# Editing a nanobody against a MarR family regulator from Kocuria

An aspartate on a helix near the target's C-terminus sits against a cluster of side chains from the starting nanobody's CDR2 loop. The target is a MarR family winged helix-turn-helix transcriptional regulator from Kocuria. All structures and binding effects described here are computed, and none is measured.

Target sequence: MFVDLLLTAAREFHVCQGEDPGIIELTATETNVMRFLDSHPGATPSEAAAATGLRRSNLSAALRALEHKGLVERAGDDRDRRSVRLHPTPLAQTNLARLHALWRRALEEALEGDRSGLDEAVDLLARLEAGRARARTRSAGAP

Starting nanobody: QVQLVESGGGLVQPGRSLRLSCAASGYDGIFAEMAWYRQAPGKQRELVASIYYTGYTEYADSVKGRFTISRDNGKNTVYLQMNSLKPEDTAVYYCNVQALYYWGQGTQVTVSS

Here is the predicted structure of the unmutated complex.
Amino acid sequence: MFVDLLLTAAREFHVCQGEDPGIIELTATETNVMRFLDSHPGATPSEAAAATGLRRSNLSAALRALEHKGLVERAGDDRDRRSVRLHPTPLAQTNLARLHALWRRALEEALEGDRSGLDEAVDLLARLEAGRARARTRSAGAP
Amino acid sequence: QVQLVESGGGLVQPGRSLRLSCAASGYDGIFAEMAWYRQAPGKQRELVASIYYTGYTEYADSVKGRFTISRDNGKNTVYLQMNSLKPEDTAVYYCNVQALYYWGQGTQVTVSS
């Protein structure tokens, strides 16, 4: 029940992007990649794939789409031309701000002003994220 | 860029107390989770304590009743009050946010006669 509801809610907040014509729409995969890069500018594609759980081909497709939309830039390392660093553009920062504002409004409307239980839900989701990250780290042997 | 700066470590005798602090900068918002980890020489890094958005806390069994995690959301700062310190608490203590993604450089805590 809970995981199904979580996936359904994520889809609903994803599709509401179309309500604001000033927003550059992203797929769910592109949204995950952009949220990661916003917090981790200069990340490598390998880091982005690990953090998002995407297979390399799916990440590459998302990055090409994000570049085409003007939201991500690739930068080379001065010392290693084969090393690629990924940066959100200023347009991406503006677009993310618009998405956050839209999501805040959509959430307030769905709850009809009743925020009871919301803070506890944030705790639960944060506990899930931390627990999943620790599990991945134990399996990978990361420091 | 998110940066974490730990402070408050040092050398203390068994039974004494220390208070660690970790100040976060470069983040517009309140972290949903903040945590302290520690790593003793030759050991894996282990969770010591976590604190969540509502103030809900979790502790490793080895520190329950002796350590208290707290946070100041206005300063984006997490604290670890460490009482009744034991030699086995000797480690480098690391601040962590965003579920193992952002780490401080660590602060050494040594408990020794």

Numbering runs sequentially along each chain, without an antibody scheme. The aspartate is target Asp123, on a helical face running from Asp119 to Arg134, and the nanobody also reaches a second patch around target Ser39 and His40. Edits are always to the binder, and each candidate is compared with the current lead, initially the starting design.

Candidate 1. Tyr56Phe and Glu58Pro alter CDR2, where Tyr56 packs against target Arg127 and Glu58 forms a salt bridge with it. The variant is predicted to associate far less readily than the current lead. No reliable pose emerges. Proline removes the charge pairing and restricts the backbone, either of which could be costly, though Phe56 may share the blame.

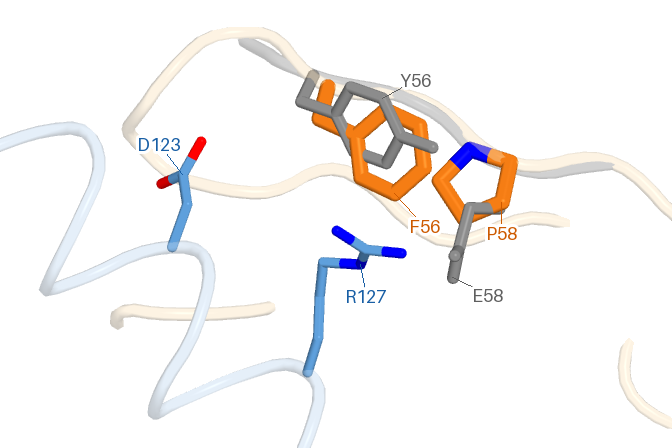
Tyr56Phe and Glu58Pro overlaid on the lead's pose near target Asp123 and Arg127, with old side chains gray, new ones orange and target residues blue. Only one of the repeated predictions is pictured each time, with dashes for its possible hydrogen bonds; only those that persist from model to model count as bonds in the text.

Candidate 2. Ala99Leu, Leu100Gln and Tyr102Gln change CDR3. Ala99 lies against target Glu129 and Ala130, Leu100 against Ala133 and Arg134, and Tyr102 against His40 while hydrogen bonding to the Ser39 backbone. Predicted binding is greatly diminished, and the model cannot place the binder with confidence. Crowding at 99 and loss of the ring at 102 are plausible causes.

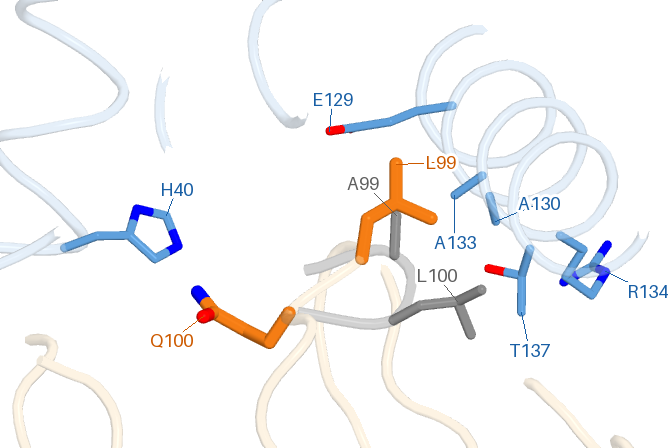
Ala99Leu and Leu100Gln overlaid on the lead's pose near target Glu129, Ala130, Ala133 and Arg134.

Candidate 3. Glu33Tyr in CDR1 joins Gln98Leu and Tyr101Glu in CDR3. Glu33 grazes target Ala126 and Ala130, Gln98 grazes Ser39 and His40, and Tyr101 packs on Phe36 and His40. The modelled interaction is weakened. Tyr33 rests on target Ala130, which binder Ala99 leaves, while Leu98 finds no stable partner and Glu101 only brushes His40. A carboxylate probably makes a poor neighbour for the target's Phe36 ring.

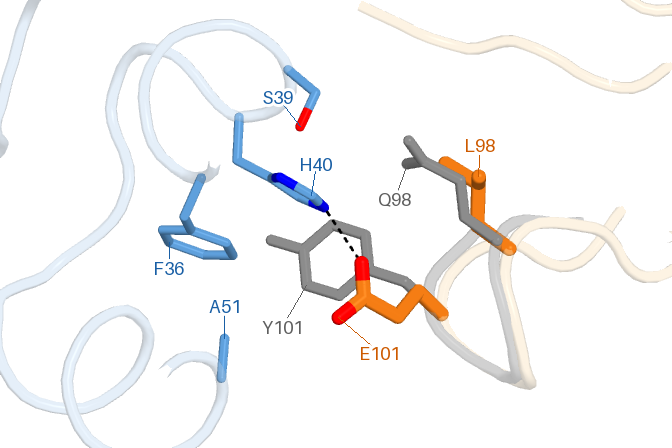
Tyr101Glu and Gln98Leu near target Phe36, Ser39, His40 and Ala51.

Candidate 4. Thr54Tyr is paired with Tyr101Ser. Thr54 packs on target Asp119 and Asp123, hydrogen bonding to the latter through both backbone and side chain, and Tyr101 covers Phe36 and His40. This binder is predicted to underperform the current lead by a wide margin, with no dependable pose. Tyrosine likely cannot hold its hydroxyl where threonine does, and serine offers little nonpolar surface.

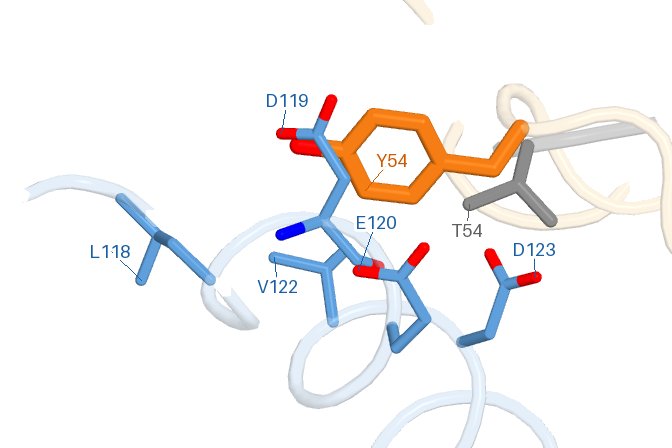
Thr54Tyr overlaid on the lead's pose near target Asp119, Glu120 and Asp123.

Candidate 5. Glu33Tyr returns with Tyr56Asn. Glu33 has only glancing contact with target Ala126 and Ala130, and Tyr56 leans on Arg127. Compared with the current lead, the binder shows a gain in predicted affinity, so both edits are carried forward. Tyr33 packs on target Ala130 and hydrogen bonds to Arg134, which framework Tyr37 now also touches. Asn56 hydrogen bonds to target Asp123. A ring suits a helix face left open by alanines, and an amide can donate to a carboxylate, so either edit may contribute.

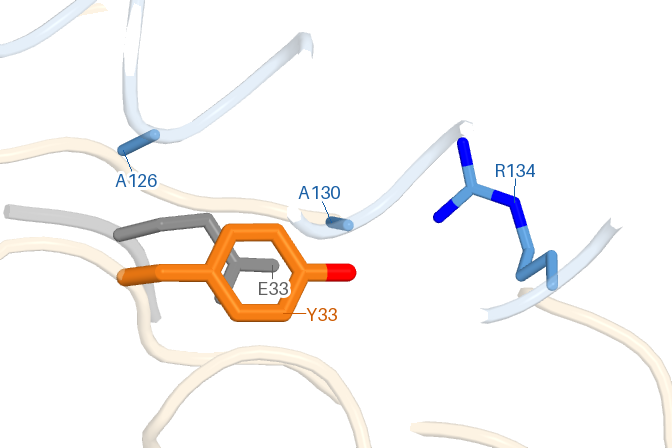
Glu33Tyr near target Ala126, Ala130 and Arg134.

Candidate 6. The edits are Asp28Lys, Tyr53Phe and Tyr101Val. Asp28 in CDR1 has no lasting contact, Tyr53 packs on target Asp119 and Val122 with a backbone hydrogen bond to Asp123, and Tyr101 touches Phe36. The variant is predicted to associate more readily and becomes the current lead. Lys28 packs on target Ser39 and Pro41 and bonds to Ser39 backbone to backbone. Phe53 keeps tyrosine's contacts, while Val101 settles on target Glu47, Ala50 and Ala51. Framework Gln1 touches target Gly42 and hydrogen bonds to Arg85 and the Pro41 backbone, although binder Tyr37 leaves Arg134. Broader coverage of the second patch probably explains the gain, with no single edit isolated.

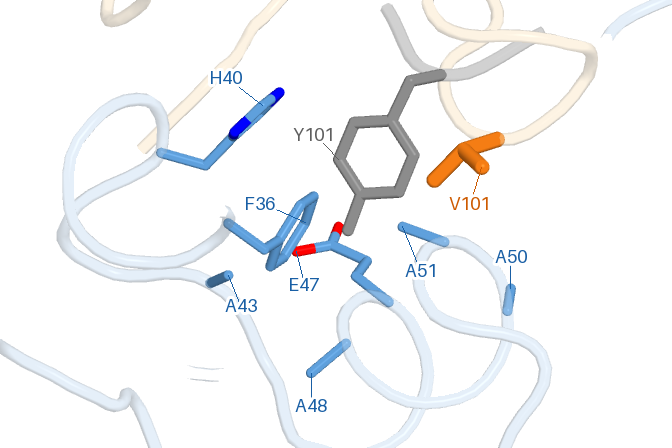
Tyr101Val near target Phe36, Glu47, Ala50 and Ala51.

Candidate 7. Tyr33Phe, Phe53Arg and Tyr102Met touch each CDR. Tyr33 contacts target Ala130 and Arg134, Phe53 covers Asp119 and Val122, and Tyr102 now packs on Phe36, His40 and Glu47. Computed binding is sharply diminished. Phe33 cannot hydrogen bond to Arg134, Met102 keeps only His40, and Arg53 scarcely reaches the helix. The backbone bonds from binder residues 53 and 54 to target Asp123 disappear, outweighing, it seems, new contacts from binder Tyr37 and Tyr52. Despite the nearby acids, position 53 appears to need packing more than positive charge.

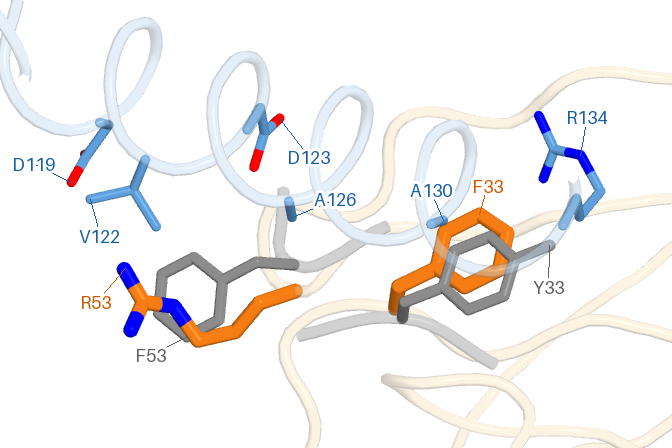
Phe53Arg and Tyr33Phe near target Asp119, Val122, Asp123, Ala130 and Arg134.

Candidate 8. Lys28Ser and Ala32Leu both lie in CDR1. Lys28 holds target Ser39 and Pro41, while Ala32 just skims Val122 and Ala126. The predicted interaction is weakened. Leu32 gains packing on Val122, but Ser28 loses steady contact, including the backbone bond. Lysine's long side chain may help seat the loop so that this bond can form.

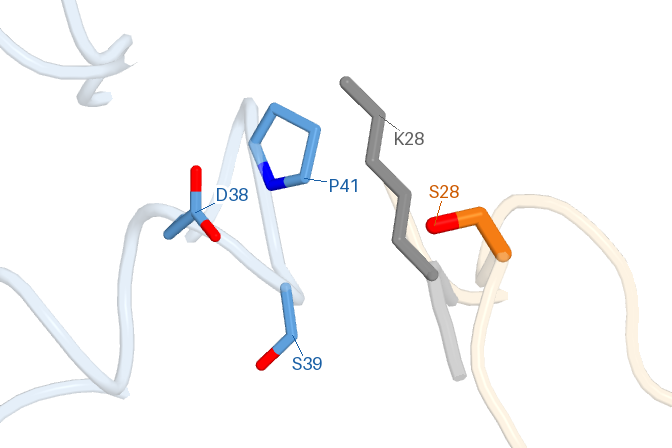
Lys28Ser near target Asp38, Ser39 and Pro41.

Candidate 9. Lys28Asn, Thr54Asp and Leu100Val replace residues that contact target Ser39 and Pro41, Asp119 and Asp123, and Ala133 and Arg134, respectively. In the model, this binder falls far short of the current lead and has no trustworthy pose. Asp54 would bring negative charge against the target's aspartates, making repulsion a likely contributor.

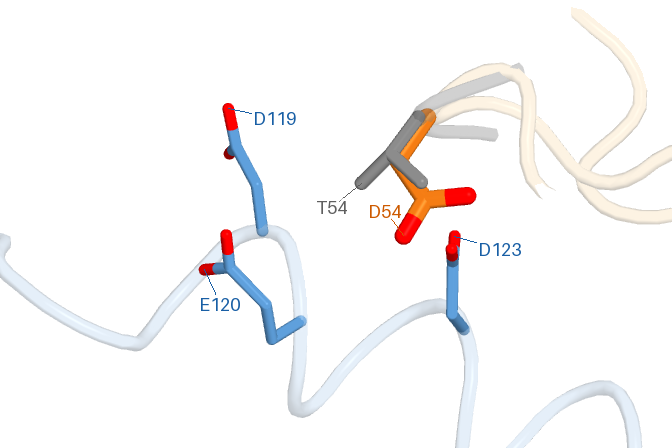
Thr54Asp overlaid on the lead's pose near target Asp119, Glu120 and Asp123.

Candidate 10. Tyr33Met accompanies Gln98Tyr and Ala99Lys. Tyr33 engages target Ala130 and Arg134, Gln98 now hydrogen bonds to His40, and Ala99 rests on Glu129. Against the current lead, there is a large loss of predicted affinity, and the placement is uncertain. Methionine lacks the ring and hydroxyl, and the enlarged CDR3 residues may not fit, even though lysine could in principle pair with Glu129.

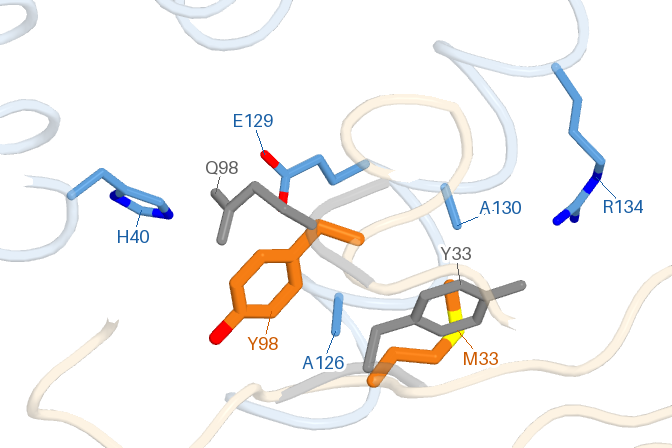
Gln98Tyr and Tyr33Met overlaid on the lead's pose near target His40, Glu129, Ala130 and Arg134.

Candidate 11. Tyr52Trp and Tyr102Leu replace rings that pack, respectively, on target Asp123, Ala126 and Arg127 and on Phe36, His40 and Glu47. The variant is expected to associate much less readily. Trp52 loses Asp123, and Leu102 barely reaches His40. The binder also loses Lys28's packing on Ser39, Tyr33's on Ala130 and Asn56's bond to Asp123, suggesting that the whole fit is disturbed.

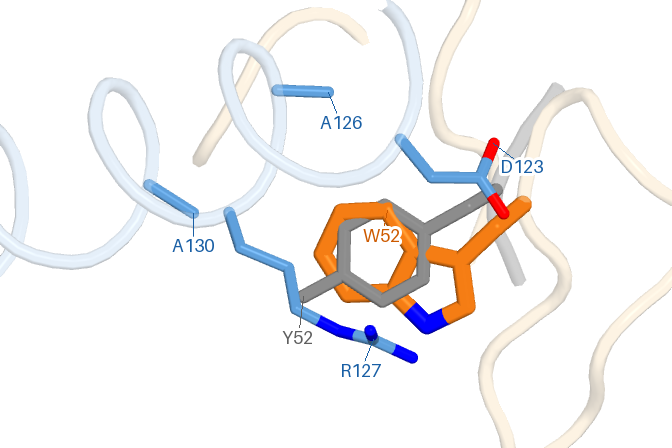
Tyr52Trp near target Asp123, Ala126, Arg127 and Ala130.

Candidate 12. Lys28Thr and Gln98Gly come with the reversion Asn56Tyr. Lys28 sits on target Ser39 and Pro41, Gln98 bonds to His40, and Asn56 bonds to Asp123. Predicted binding is diminished. Thr28 only brushes target Asp38, Gly98 has no steady contact, and Tyr56 returns to Arg127. Binder Val101 and Tyr102 lose target Ala50 and Glu47, respectively. Fewer hydrogen bonds at both patches could account for the decline.

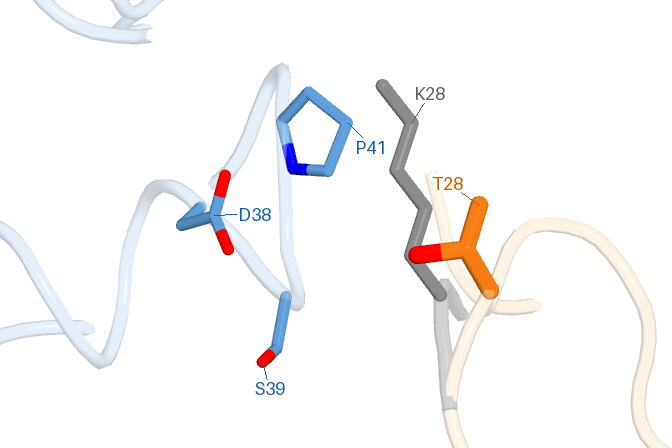
Lys28Thr near target Asp38, Ser39 and Pro41.

Candidate 13. Tyr27Gln and Leu100Trp change a CDR1 ring lying on target Ser39 and His40 and a leucine lying on Ala133 and Arg134. The computed interaction is greatly weakened. Trp100 keeps leucine's partners and adds target Thr137, but Gln27 disengages, and binder Gln1 loses its hold on Pro41, Gly42 and Arg85. Extra helix contact apparently cannot compensate for a loosened second patch.

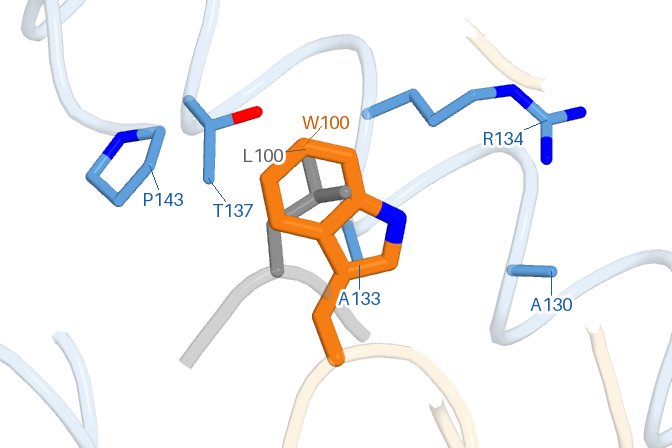
Leu100Trp near target Ala133, Arg134 and Thr137.

Candidate 14. Tyr33Phe is combined with Phe53Ile. Tyr33 packs on target Ala130 and bonds to Arg134, while Phe53 covers Asp119 and Val122 with its backbone bonded to Asp123. The binder is predicted to perform far below the current lead, and no convincing pose is found. The missing hydroxyl may matter, as may putting a branched side chain in place of a flat ring.

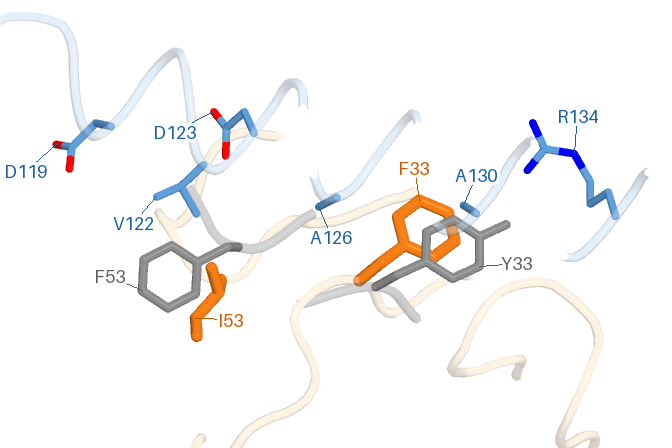
Tyr33Phe and Phe53Ile overlaid on the lead's pose near target Val122, Asp123, Ala130 and Arg134.

Candidate 15. Tyr52Asp, Ala99Ile and Tyr102Glu are applied together. Tyr52 packs on target Asp123, Ala126 and Arg127, Ala99 on Glu129, and Tyr102 on Phe36, His40 and Glu47. Relative to the current lead, predicted affinity drops steeply, leaving the pose unresolved. Both new carboxylates would face target acids, and isoleucine may crowd the helix.

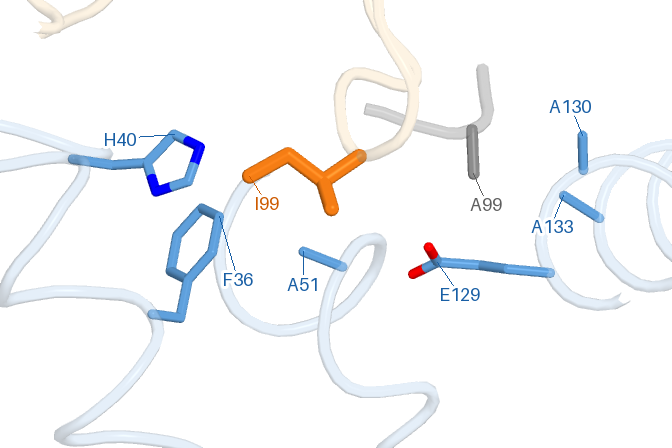
Ala99Ile overlaid on the lead's pose near target Glu129, Ala130 and Ala133.

Candidate 16. Lys28Thr and Gln98Gly recur, now with Phe53Leu. The old residues contact target Ser39 and Pro41, His40, and Asp119, Val122 and Asp123, respectively. The variant is predicted to associate less readily. Leu53 keeps Val122 and the backbone bond to Asp123 but loses Asp119. Neither Thr28 nor Gly98 engages steadily, and binder Gln1, Tyr27 and Val101 each lose some packing. The resemblance to candidate 12 suggests a cost from the shared edits.

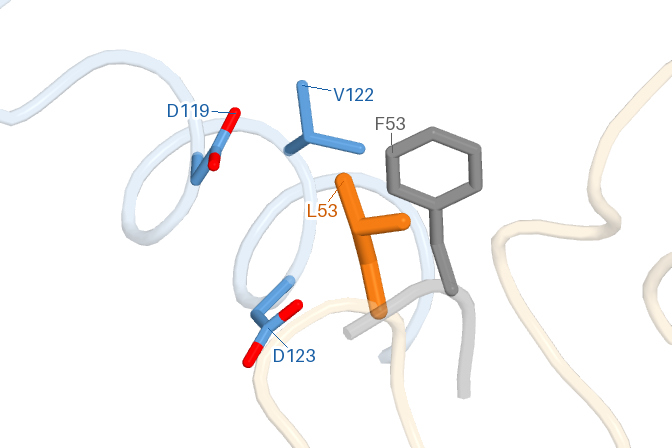
Phe53Leu near target Asp119, Val122 and Asp123.

Candidate 17. Tyr27Ser and Tyr52Trp replace the ring on target Ser39 and His40 and the ring on Asp123, Ala126 and Arg127. Modelled binding is severely diminished, without a credible pose. Serine is probably too small to cover its patch, and tryptophan may fit poorly, as candidate 11 also suggests.

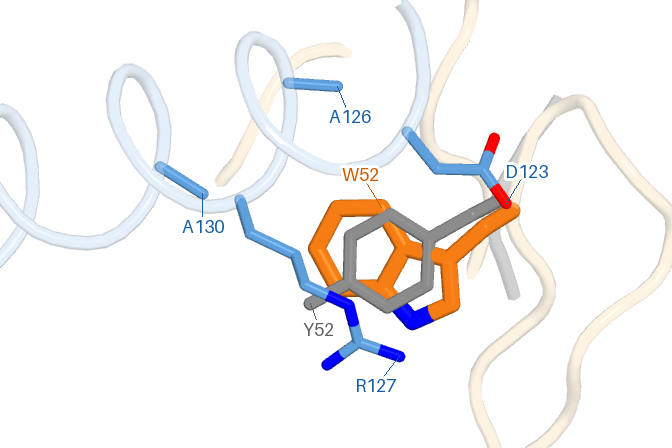
Tyr52Trp near target Asp123, Ala126, Arg127 and Ala130.

Candidate 18. The edits are Ala32Tyr, Gln98Asn and Leu100Thr. Ala32 skims target Val122 and Ala126, Gln98 bonds to His40, and Leu100 packs on Ala133 and Arg134. The predicted interaction is strengthened, and all three edits are kept. Tyr32 packs on target Ala126 and Glu129 and hydrogen bonds to Glu129, while Asn98 and Thr100 only graze Glu129 and His40, respectively. Binder Tyr37 regains target Arg134, though Gln1 loses Gly42 and Tyr102 loses Phe36. Tyr32 plausibly helps by filling spare room, but the smaller CDR3 residues may also help it fit.

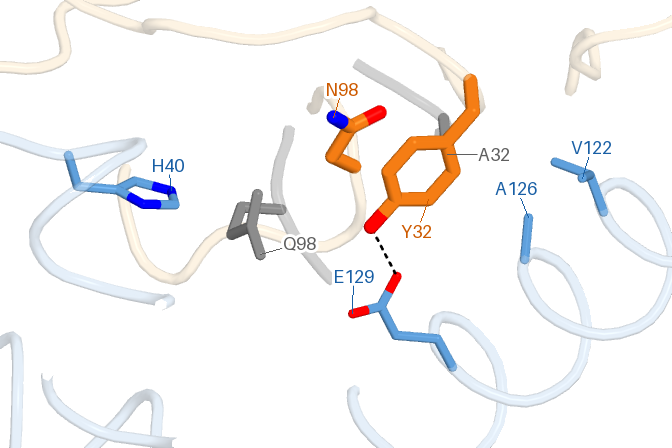
Ala32Tyr and Gln98Asn near target His40, Val122, Ala126 and Glu129.

Candidate 18 is the best design overall, with a confidently modelled interface and predicted binding far better than the start. It carries Asp28Lys, Ala32Tyr, Glu33Tyr, Tyr53Phe, Tyr56Asn, Gln98Asn, Leu100Thr and Tyr101Val.

Final nanobody: QVQLVESGGGLVQPGRSLRLSCAASGYKGIFYYMAWYRQAPGKQRELVASIYFTGNTEYADSVKGRFTISRDNGKNTVYLQMNSLKPEDTAVYYCNVNATVYWGQGTQVTVSS

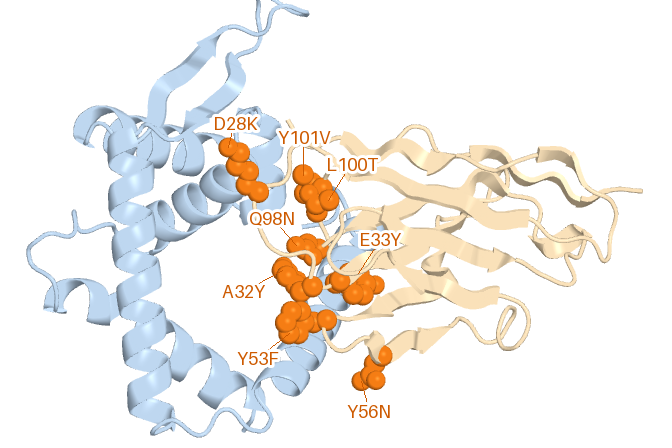
The whole final complex, with the target pale blue, the binder pale orange and side chains that differ from the start as orange spheres.

The predictions favor a binder that holds both patches, although every candidate combines edits, so individual preferences remain inferences. Around target Asp123, they favor neutral hydrogen bond donors at binder Thr54 and Asn56, rings at Tyr52 and Phe53, and an acid at 58 to pair with target Arg127. Further along the helix, binder Tyr32 and Tyr33 cover target Ala126, Glu129 and Ala130 beside a small Ala99. In the final model, the hydrogen bond to target Arg134 comes from framework Tyr37 rather than Tyr33, with framework Leu47 packing alongside.

At the second patch, the predictions favor binder Tyr27 and Tyr102 against target His40, a long Lys28 over Ser39 and Pro41, and a compact nonpolar Val101 on Ala50 and Ala51, with Gln1 bonding to Pro41 and Arg85. Binder positions 98 and 100 can give up their original contacts. The changes to avoid, on these predictions, are acids facing the target's acidic residues, shorter side chains at 28, bulk at 54 or 99, tryptophan at 52, and loss of the rings at 27, 33, 52, 53 or 102.